# Fitting a nanobody to a mixed helical surface

A protein surface that mixes hydrocarbon with charge poses a chemical problem. Covering its nonpolar parts releases water, which favors binding, but covering a polar group is costly unless the binder replaces the hydrogen bonds that water supplied. The target here, 4a-hydroxytetrahydrobiopterin dehydratase from Limnobacter, offered such a surface, with leucines and alanines among glutamines, lysines and an arginine. The binder was a nanobody of 119 residues.

Target sequence: MKTPRPPSDWEGEKCRHITAKDQWSLSEIQAQLALFDGWSVQTSAQEGKALSLWRSWQPGQFGAVKAMVDCTCQLADQEDHHPEVTFSYGAIEVHWSTHSAGGISDNDWICAAKLDRLFKGLNSVET

Starting nanobody: QVQLAETGGGLVQPGGARTLSCAASESIGFIQKVGWYRQAPGKPRELVAEIIGPDYTRYGDSLKGRFTISRDNAANTVNLQMNNLAPEDTALYYCNAFLITRDGTYDYWGQGTQVTVSS

This is the structural model for those sequences.
């Protein structure tokens, strides 16, 4: 059973090779999410299976959104772990999942914590 | 390992200007987030300015227009131009770089440079 860890602990880790045995259970995910403000788990409607960890940011201007997409892509390449990204003029939404785990792994928490650090202070419209 | 060194601090008259420079010990080409923070005595450290990704800039409250951050990749520096300085700008100013590389994730801080605005 996995013990919840703060985002600051995850930031210091590096994504690694993942197999199906490394999959997080939904109960483990819910406990860990308590420490990840703004993040949610997407589940399949039929099976209740965890599909992704996701968060959105609303910086309110496309210059910020472009910078955030660029930083997300660079994080993904440096960690060799790639998200799904949806964005518009004033918002970006990022989904992390681990195909080789069939759901959520440590790699998803690592990347979520690093994005939170990168995007600190960007969740509101600047006037 | 990257080391950051701030220069350009010192004593300045109210209404004056000053440029702070942060030099990196190794190439800092494109980095994800780089910026300047400051801390006055008895106050928490606060954001002054940052560059996110290639060229998106952000400023602390009420600093936009007076302060300008820029990055010079050829000189390997991050610069903070400060105009119309006032006593409330007196603080220790720190350079920060947050880098994600194939070898790890790094959060570098300089030792700080003091800016003192006299009355």
């Amino acid at each position: 059973m996995k013990t919840p860890r703060p985002p600051s602990d995850w930031e210091g880790e590096k994504c690694r090779h993942i197999t199906a045995k490394d999959q997080w259970s939904l109960s483990e995910i819910q406990a860990q999410l308590a420490l990840f403000d703004g993040w949610s788990v997407q589940t399949s409607a039929q099976e209740g299976k965890a599909l992704s960890l996701w968060r959105s940011w609303q910086p309110g201007q496309f210059g910020a959104v472009k910078a955030m997409v660029d930083c997300t892509c660079q994080l993904a390449d440096q960690e060799d772990h790639h998200p799904e990204v949806t964005f518009s003029y004033g918002a970006i939404e990022v989904h992390w999942s681990t195909h080789s785990a069939g759901g959520i792994s440590d790699n998803d928490w690592i990347c979520a914590a690093k994005l939170d650090r990168l995007f600190k202070g960007l969740n509101s419209v600047e006037t | 390992q990257v080391q950051l060194a701030e220069t350009g601090g010192g004593l300045v008259q109210p209404g004056g200007a000053r440029t702070l420079s942060c030099a990196a010990s190794e190439s800092i080409g494109f980095i994800q987030k780089v910026g300047w923070y400051r801390q006055a005595p008895g106050k928490p450290r606060e954001l002054v300015a940052e560059i996110i990704g290639p060229d998106y800039t952000r400023y602390g409250d009420s600093l936009k227009g007076r302060f300008t951050i820029s990055r010079d990749n050829a000189a390997n520096t991050v610069n903070l131009q400060m105009n119309n300085l006032a006593p409330e700008d007196t603080a220790l100013y720190y350079c920060n770089a947050f880098l994600i590389t194939r070898d790890g994730t790094y959060d570098y801080w300089g030792q700080g440079t003091q800016v003192t605005v006299s009355s």

All structures were computed, and every effect on binding came from calculation rather than experiment. Residues are numbered sequentially along each chain, not by an antibody scheme. Every swap was made in the nanobody, and each mutant was built from and compared with the best design so far, called the current lead.

## CDR2 and the helical face

The first mutant combined Y56I, F98Q and T101D. In the starting design, Y56 in CDR2 hydrogen-bonded to target Q61 and lay against it and target G63, A64 and A67. In CDR3, F98 rested on target R117 and L118, while T101 only grazed target K14 and Q78. The swaps greatly weakened predicted affinity and were dropped. No reliable pose emerged, so the new contacts were unknown. Removing aromatic rings from separate patches may have cost too much nonpolar contact.

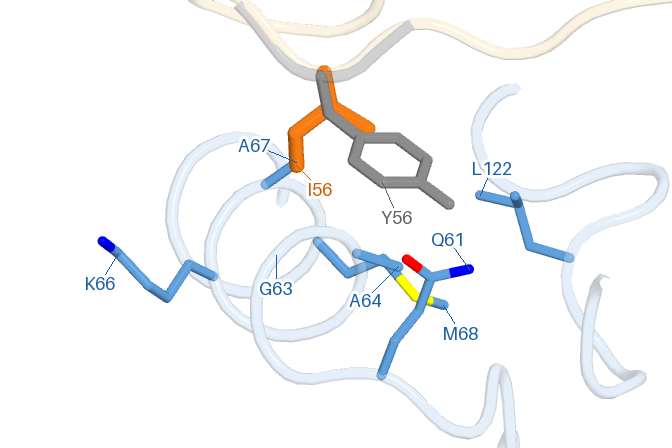
Y56I laid onto the starting pose near target Q61, G63, A64 and A67, with the old side chain gray, the new one orange and target residues blue. Dashes in these pictures mark polar contacts in a single prediction; the description keeps to bonds found in a majority of the models.

Next came K33T, I52K and T101S. K33 in CDR1 had touched target L118 and hydrogen-bonded to the backbone of target R117 and L118. I52 had leaned on target L122, and T101 was peripheral. With these swaps, the binder was predicted to bind far less tightly, and the starting design stayed. The model could not place this mutant with confidence. A charged lysine against a leucine was a plausible liability, though it was not tested alone.

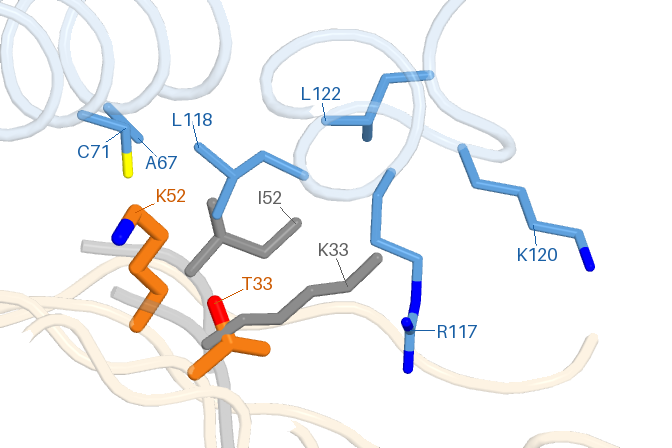
I52K and K33T laid onto the starting pose near target A67, R117, L118 and L122.

Y59N changed a CDR2 residue that had no steady contact with the target. Against the current lead, it kept predicted affinity about at baseline and was not carried forward. N59 made no steady contact either, which probably explained why exchanging a large ring for a small amide mattered so little.

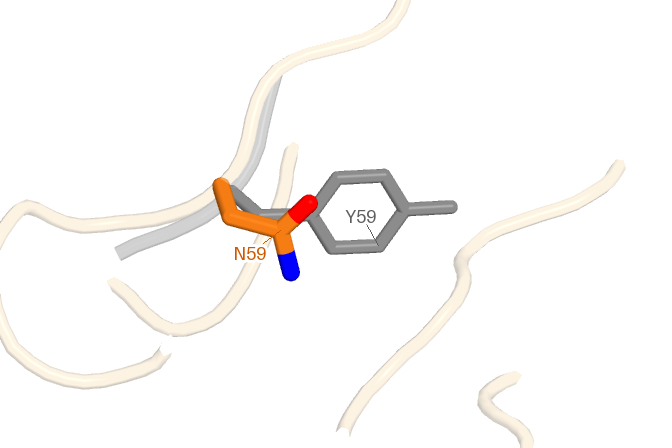
Y59N, with no target residue near enough to be drawn.

## CDR3 and the charged residues

T105V replaced a threonine that had touched and hydrogen-bonded to target K114. The swap greatly improved predicted affinity, and this mutant became the current lead. V105 lay against target R117, and the whole pose shifted. Binder Q32 gained contact with target C71, while binder K33 left target R117 and L118 to rest on target L122 and hydrogen-bond to the backbone of target G121.

Valine is nearly threonine's shape, with a methyl in place of the hydroxyl. It probably suited the hydrocarbon stem of the arginine and was cheaper to remove from water, although the benefit could also have come from the new seating of the nanobody.

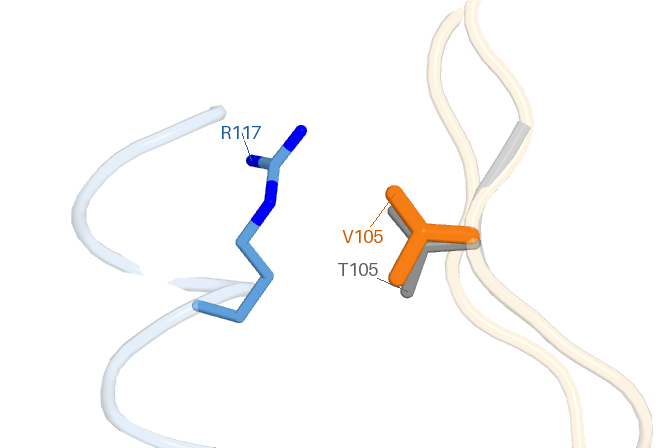
T105V beside target R117, with the earlier binder laid onto the mutant's pose.

The following mutant carried K33Y, E50L and Y56S. K33 had held target G121 and L122, E50 had no steady partner, and Y56 had covered target Q61, G63, A64 and A67. With these swaps, the binder was expected to bind much less tightly, so they were discarded. There was no trustworthy pose to inspect. Serine could hardly have covered the area of a tyrosine, and a ring at 33 may have fitted poorly, but the effects could not be separated.

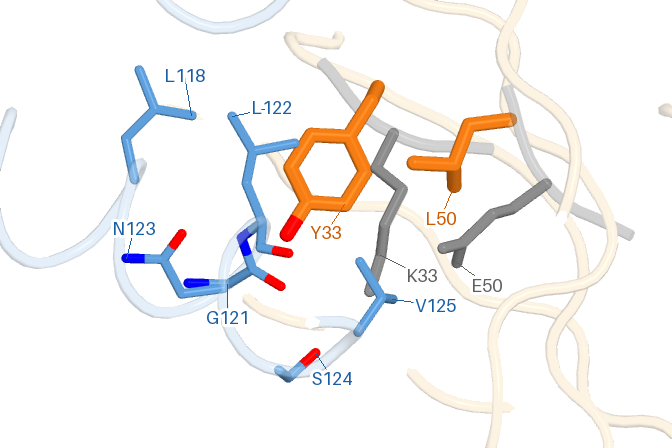
K33Y and E50L near target L118, G121, L122 and S124.

R102Y and D103G altered adjacent CDR3 residues. R102 had lain against target K14 and E79 and hydrogen-bonded to the backbone of target C15, while its own backbone bonded to target Q78 and K114. D103 had formed a salt bridge with target K14. Relative to the current lead, the pair sharply lowered predicted affinity and was rejected. The pose became uncertain. Glycine removed the salt-bridging group and may also have loosened a loop whose backbone took part in binding.

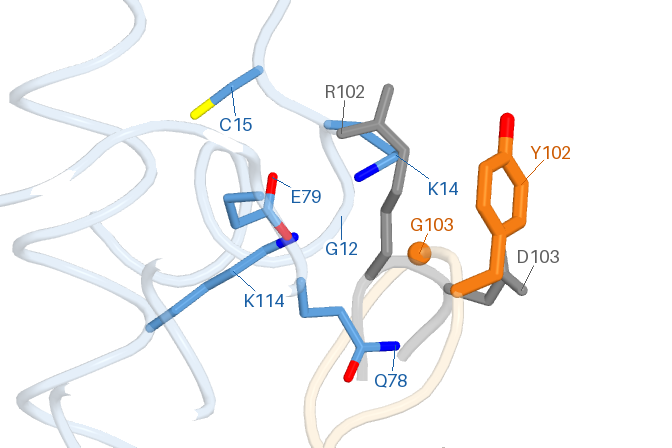
R102Y and D103G near target K14, C15, Q78, E79 and K114.

F98V was then paired with R102I. F98 had covered target L118 and G121, and R102 had made the polar network just described. The swaps weakened computed affinity by a wide margin and were not kept. No dependable pose was found. Valine had less reach than phenylalanine, and isoleucine offered no side-chain hydrogen bonds to a polar pocket, so either could have contributed.

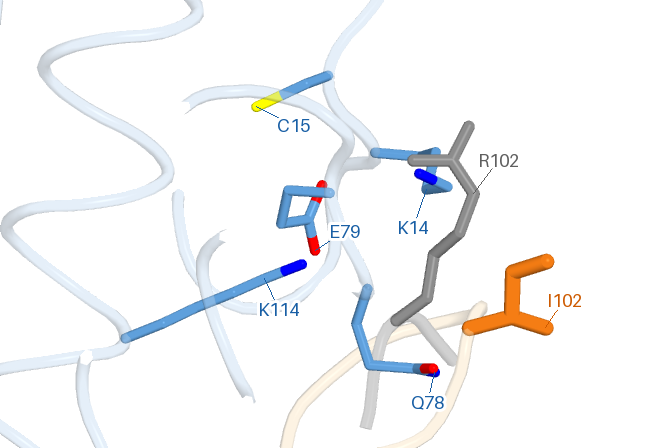
R102I near target K14, C15, Q78, E79 and K114.

## The loops around the target's leucines

F30T and K33Y both fell in CDR1. F30 had only brushed target Q74, whereas K33 had engaged target G121 and L122. With this pair, the binder appeared in the model to bind far less tightly, and the current lead stood. The mutant could not be confidently positioned. Since F30 made so little contact, suspicion fell on the tyrosine, although an effect of F30T on loop shape remained possible.

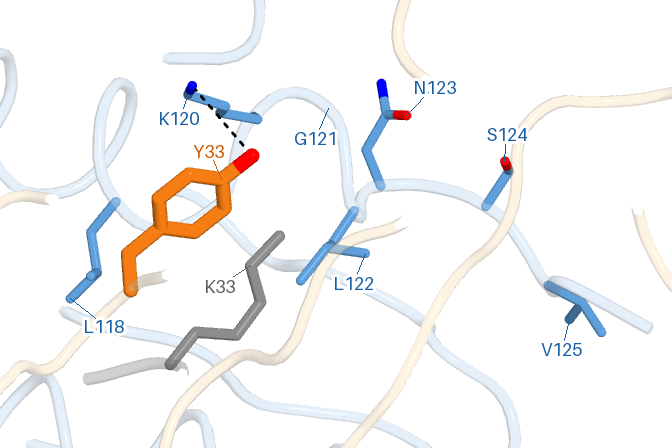
K33Y near target L118, G121, L122 and S124.

Another mutant joined I52V, Y56D and T101I. I52 had touched target A67 and L122, Y56 had spanned the patch from target Q61 to A67, and T101 had skimmed target Q78 and K114. Compared with the current lead, the set lowered predicted affinity greatly and was dropped.

V52 kept only target L122, D56 touched only target G63, and I101 barely reached target Q78. New hydrogen bonds elsewhere, including one from binder Y37 to the backbone of target V125, came with lost packing by binder I100 and R102. A likely weakness was the aspartate, a short, charged group on a patch that a ring had covered.

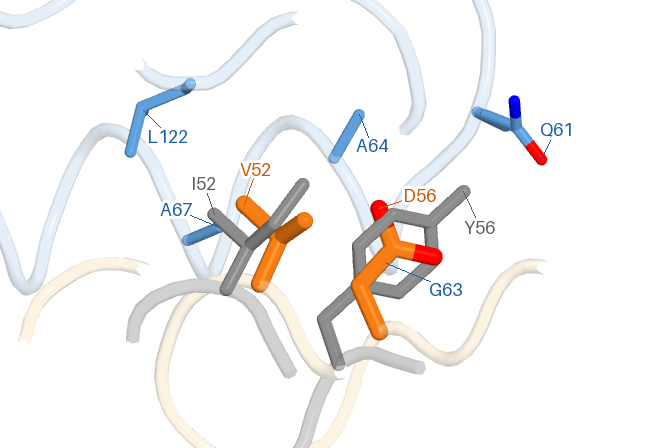
Y56D and I52V near target Q61, G63, A64, A67 and L122.

F30N, F98G and V105W followed. F30 had been marginal at target Q74, F98 had lain on target L118 and G121, and V105 on target R117. The combination weakened predicted affinity and was not retained. N30 and G98 made no steady contacts, while W105 spread over target R117, L118, G121 and L122. The tryptophan thus covered ground that F98 had vacated, but binder Y56 and I100 both lost some packing. A large ring arriving from another position apparently could not make up for the other changes.

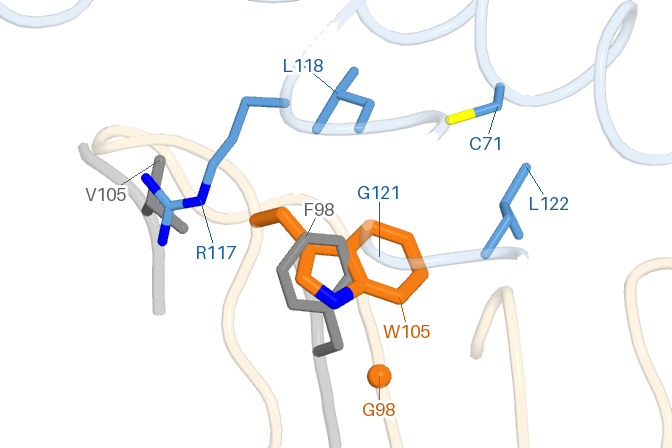
V105W and F98G near target R117, L118, G121 and L122.

The next swaps were K33A, P54A and F98L. K33 had contacted target G121 and L122, P54 had rested on target D70, and F98 on target L118 and G121. With them, the binder was predicted to bind about as tightly as before, and the current lead was unchanged.

Neither alanine made steady contact, and L98 moved onto target R117. In a shifted pose, binder Y56 reached target L122 and the backbone of binder T101 bonded to target K114. Such gains may have offset the losses. The lysine at 33 was therefore dispensable, at least in this combination.

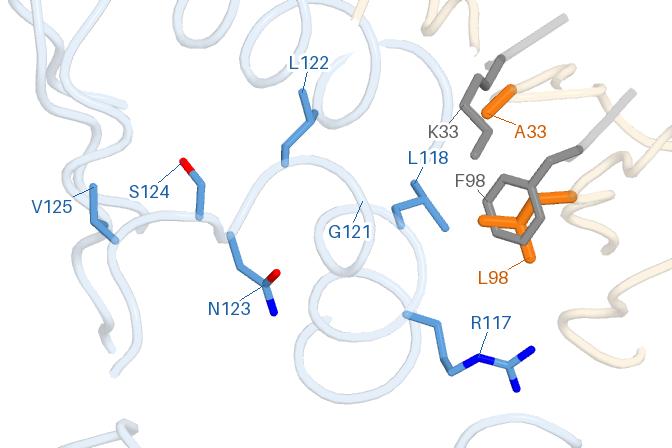
F98L and K33A near target R117, L118, G121 and L122.

I52V and I100V each removed a single carbon. I52 had touched target A67 and L122. I100 had lain against target K114, R117 and L118, with its backbone bonded to target Q78. Taking the current lead as baseline, the pair raised predicted affinity, and both swaps were carried forward.

The valines kept the same packing partners. The backbone bond from position 100 was lost, while binder Q32 gained a hydrogen bond to target Q74. Smaller branched side chains may have let the surfaces settle together more easily, though neither swap could be credited alone. The presence of I52V here also suggested that it had not driven the earlier loss alongside Y56D.

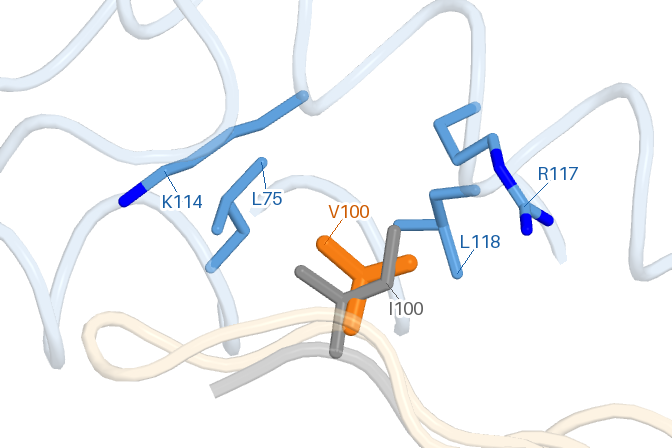
I100V near target L75, K114, R117 and L118.

Q32N, Y56F and L99Q touched all three CDRs. Q32 had contacted target C71, Q74 and L118 and hydrogen-bonded to that glutamine. Y56 had bonded to target Q61 and lain on target G63 and A64, while L99 had no steady contact. Together the swaps improved predicted affinity, making this mutant the current lead.

N32 kept target C71 and L118 but let go of target Q74. F56 lay against target Q61, G63 and A64, Q99 stayed out of contact, and binder V100 lost target K114. The contacts did not readily explain the gain. They did suggest that the ring at 56 mattered more than its hydroxyl.

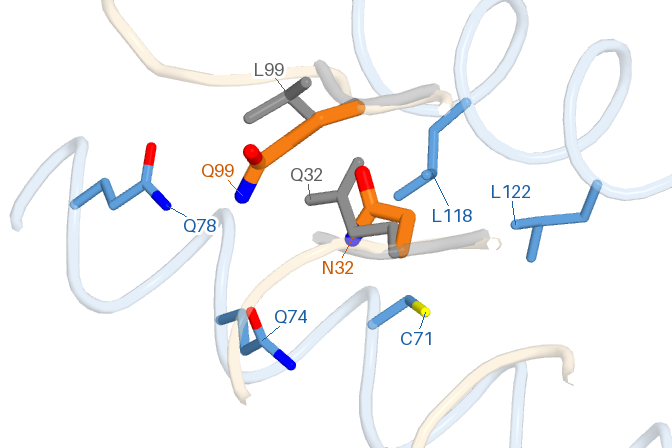
Q32N and L99Q near target C71, Q74, Q78 and L118.

## Polar contacts beside the nonpolar patches

K33F alone replaced the lysine that had rested on target L122 and bonded to the backbone of target G121. With this swap, the binder was expected to bind less tightly, and the lysine stayed. F33 lay on target L118, G121 and L122, and binder F56 and V100 gained contacts. However, hydrogen bonds from binder E50 to target S124 and from binder R58 to the backbone of target L122 disappeared, and binder N32 left target C71.

Because alanine had been tolerated in one combination, the loss of the lysine's bond was an incomplete explanation. More likely the bulky ring disturbed its neighbors, which would also fit the mutants carrying K33Y.

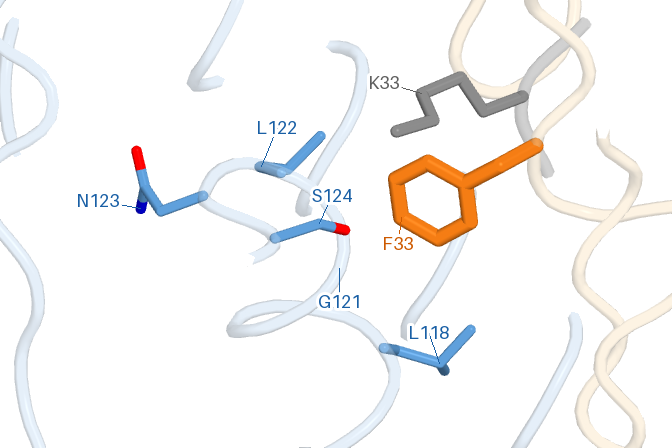
K33F near target L118, G121, L122 and S124.

E50S was combined with V100D. E50 had hydrogen-bonded to target S124, and V100 had lain on target R117 and L118. Against the current lead, the pair lowered predicted affinity steeply and was discarded. S50 made no steady contact, while D100 formed a salt bridge with target R117 and still touched target L118. Binder F98 slid from target L118 to L122, and binder R102 lost its backbone bond to target K114. Stripping water from a carboxylate beside a leucine may have cost more than the salt bridge returned, though E50S could have shared the blame.

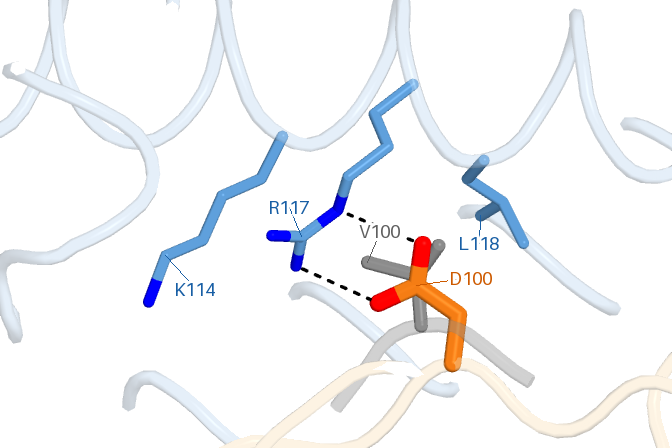
V100D near target K114, R117 and L118.

R102H changed an arginine that had touched target K14, Q78 and E79, salt-bridged to that glutamate and bonded to the backbone of target C15. Its own backbone had bonded to target Q78 and K114. The swap left predicted affinity essentially as it was and was not adopted. H102 kept the packing and its own backbone's bonds, lost target C15, and hydrogen-bonded to target E79. A compact polar side chain evidently sufficed without the salt bridge.

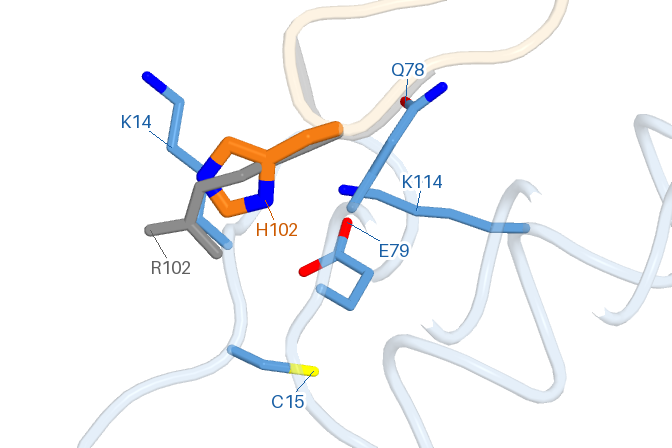
R102H near target K14, C15, Q78, E79 and K114.

F30R and P54A replaced residues that had grazed target Q74 and rested on target D70, respectively. With both, the binder appeared in the model to bind about as tightly, so the current lead remained. Neither new residue made steady contact. The pose shifted, binder K33 moved its hydrogen bonds to the backbone of target L118 and K120, and binder F56 reached target A67. Positions 30 and 54 seemed to contribute little that a small rearrangement could not replace.

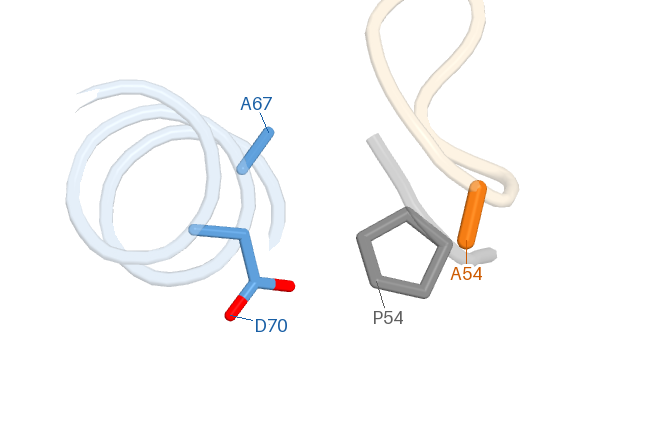
P54A near target A67 and D70.

F56Y, F98A and D103P were tried together. F56 had covered target Q61, G63 and A64, F98 had covered target L118 and G121, and D103 had paired with target K14. Relative to the current lead, they lowered predicted affinity greatly and were not kept. No convincing pose resulted. Tyrosine had served at 56 in earlier leads, so the likelier causes were the missing ring at 98 and a proline that removed a charge and constrained CDR3.

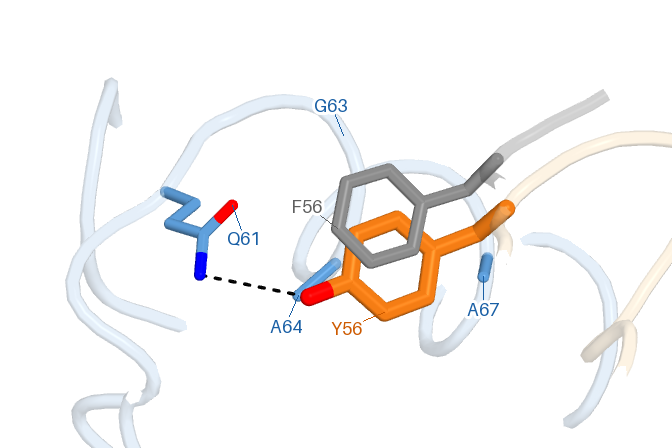
F56Y near target Q61, G63, A64 and A67.

## The interface as a whole

The best design overall carried Q32N, I52V, Y56F, L99Q, I100V and T105V. It was predicted to bind far better than the starting nanobody, and its interface was modelled with confidence.

Final nanobody: QVQLAETGGGLVQPGGARTLSCAASESIGFINKVGWYRQAPGKPRELVAEIVGPDFTRYGDSLKGRFTISRDNAANTVNLQMNNLAPEDTALYYCNAFQVTRDGVYDYWGQGTQVTVSS

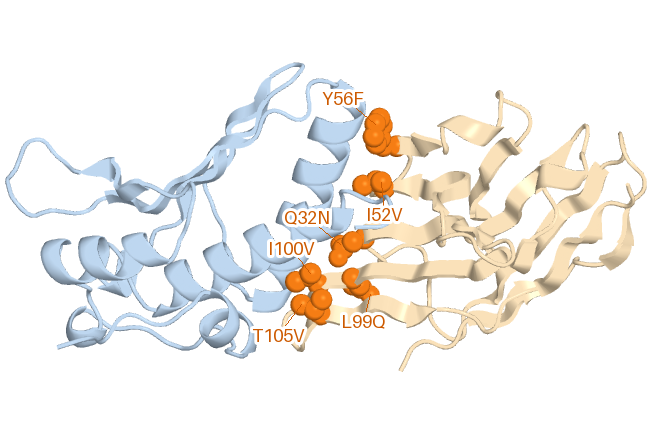
The final complex, with the target pale blue, the binder pale orange and side chains that differ from the start shown as orange spheres.

The predictions favored nonpolar side chains of moderate size along the target's helices: valine at binder 105 against target R117, at binder 100 against target R117 and L118, and at binder 52 against target A67 and L122. Of these, only T105V was tested alone. They also favored an aromatic ring at binder 56 over target Q61, G63 and A64, and a substantial hydrophobic residue at binder 98, either phenylalanine or, in one combination, leucine.

Polar contacts framed this core. Arginine or histidine suited binder 102 beside target E79, and the best design kept binder D103 paired with target K14 and binder K33, E50 and R58 bonded along target G121 to S124. Binder N32 lay against target C71 and L118, while binder positions 30, 54 and 59 appeared more forgiving.

The predictions argued against an aromatic residue at binder 33. With less certainty, since those swaps came in groups, they also disfavored charges at binder 52, 56 or 100, small or polar residues at 98, and glycine or proline at 103. An added contact or salt bridge did not ensure better predicted binding when its neighbors lost their fit.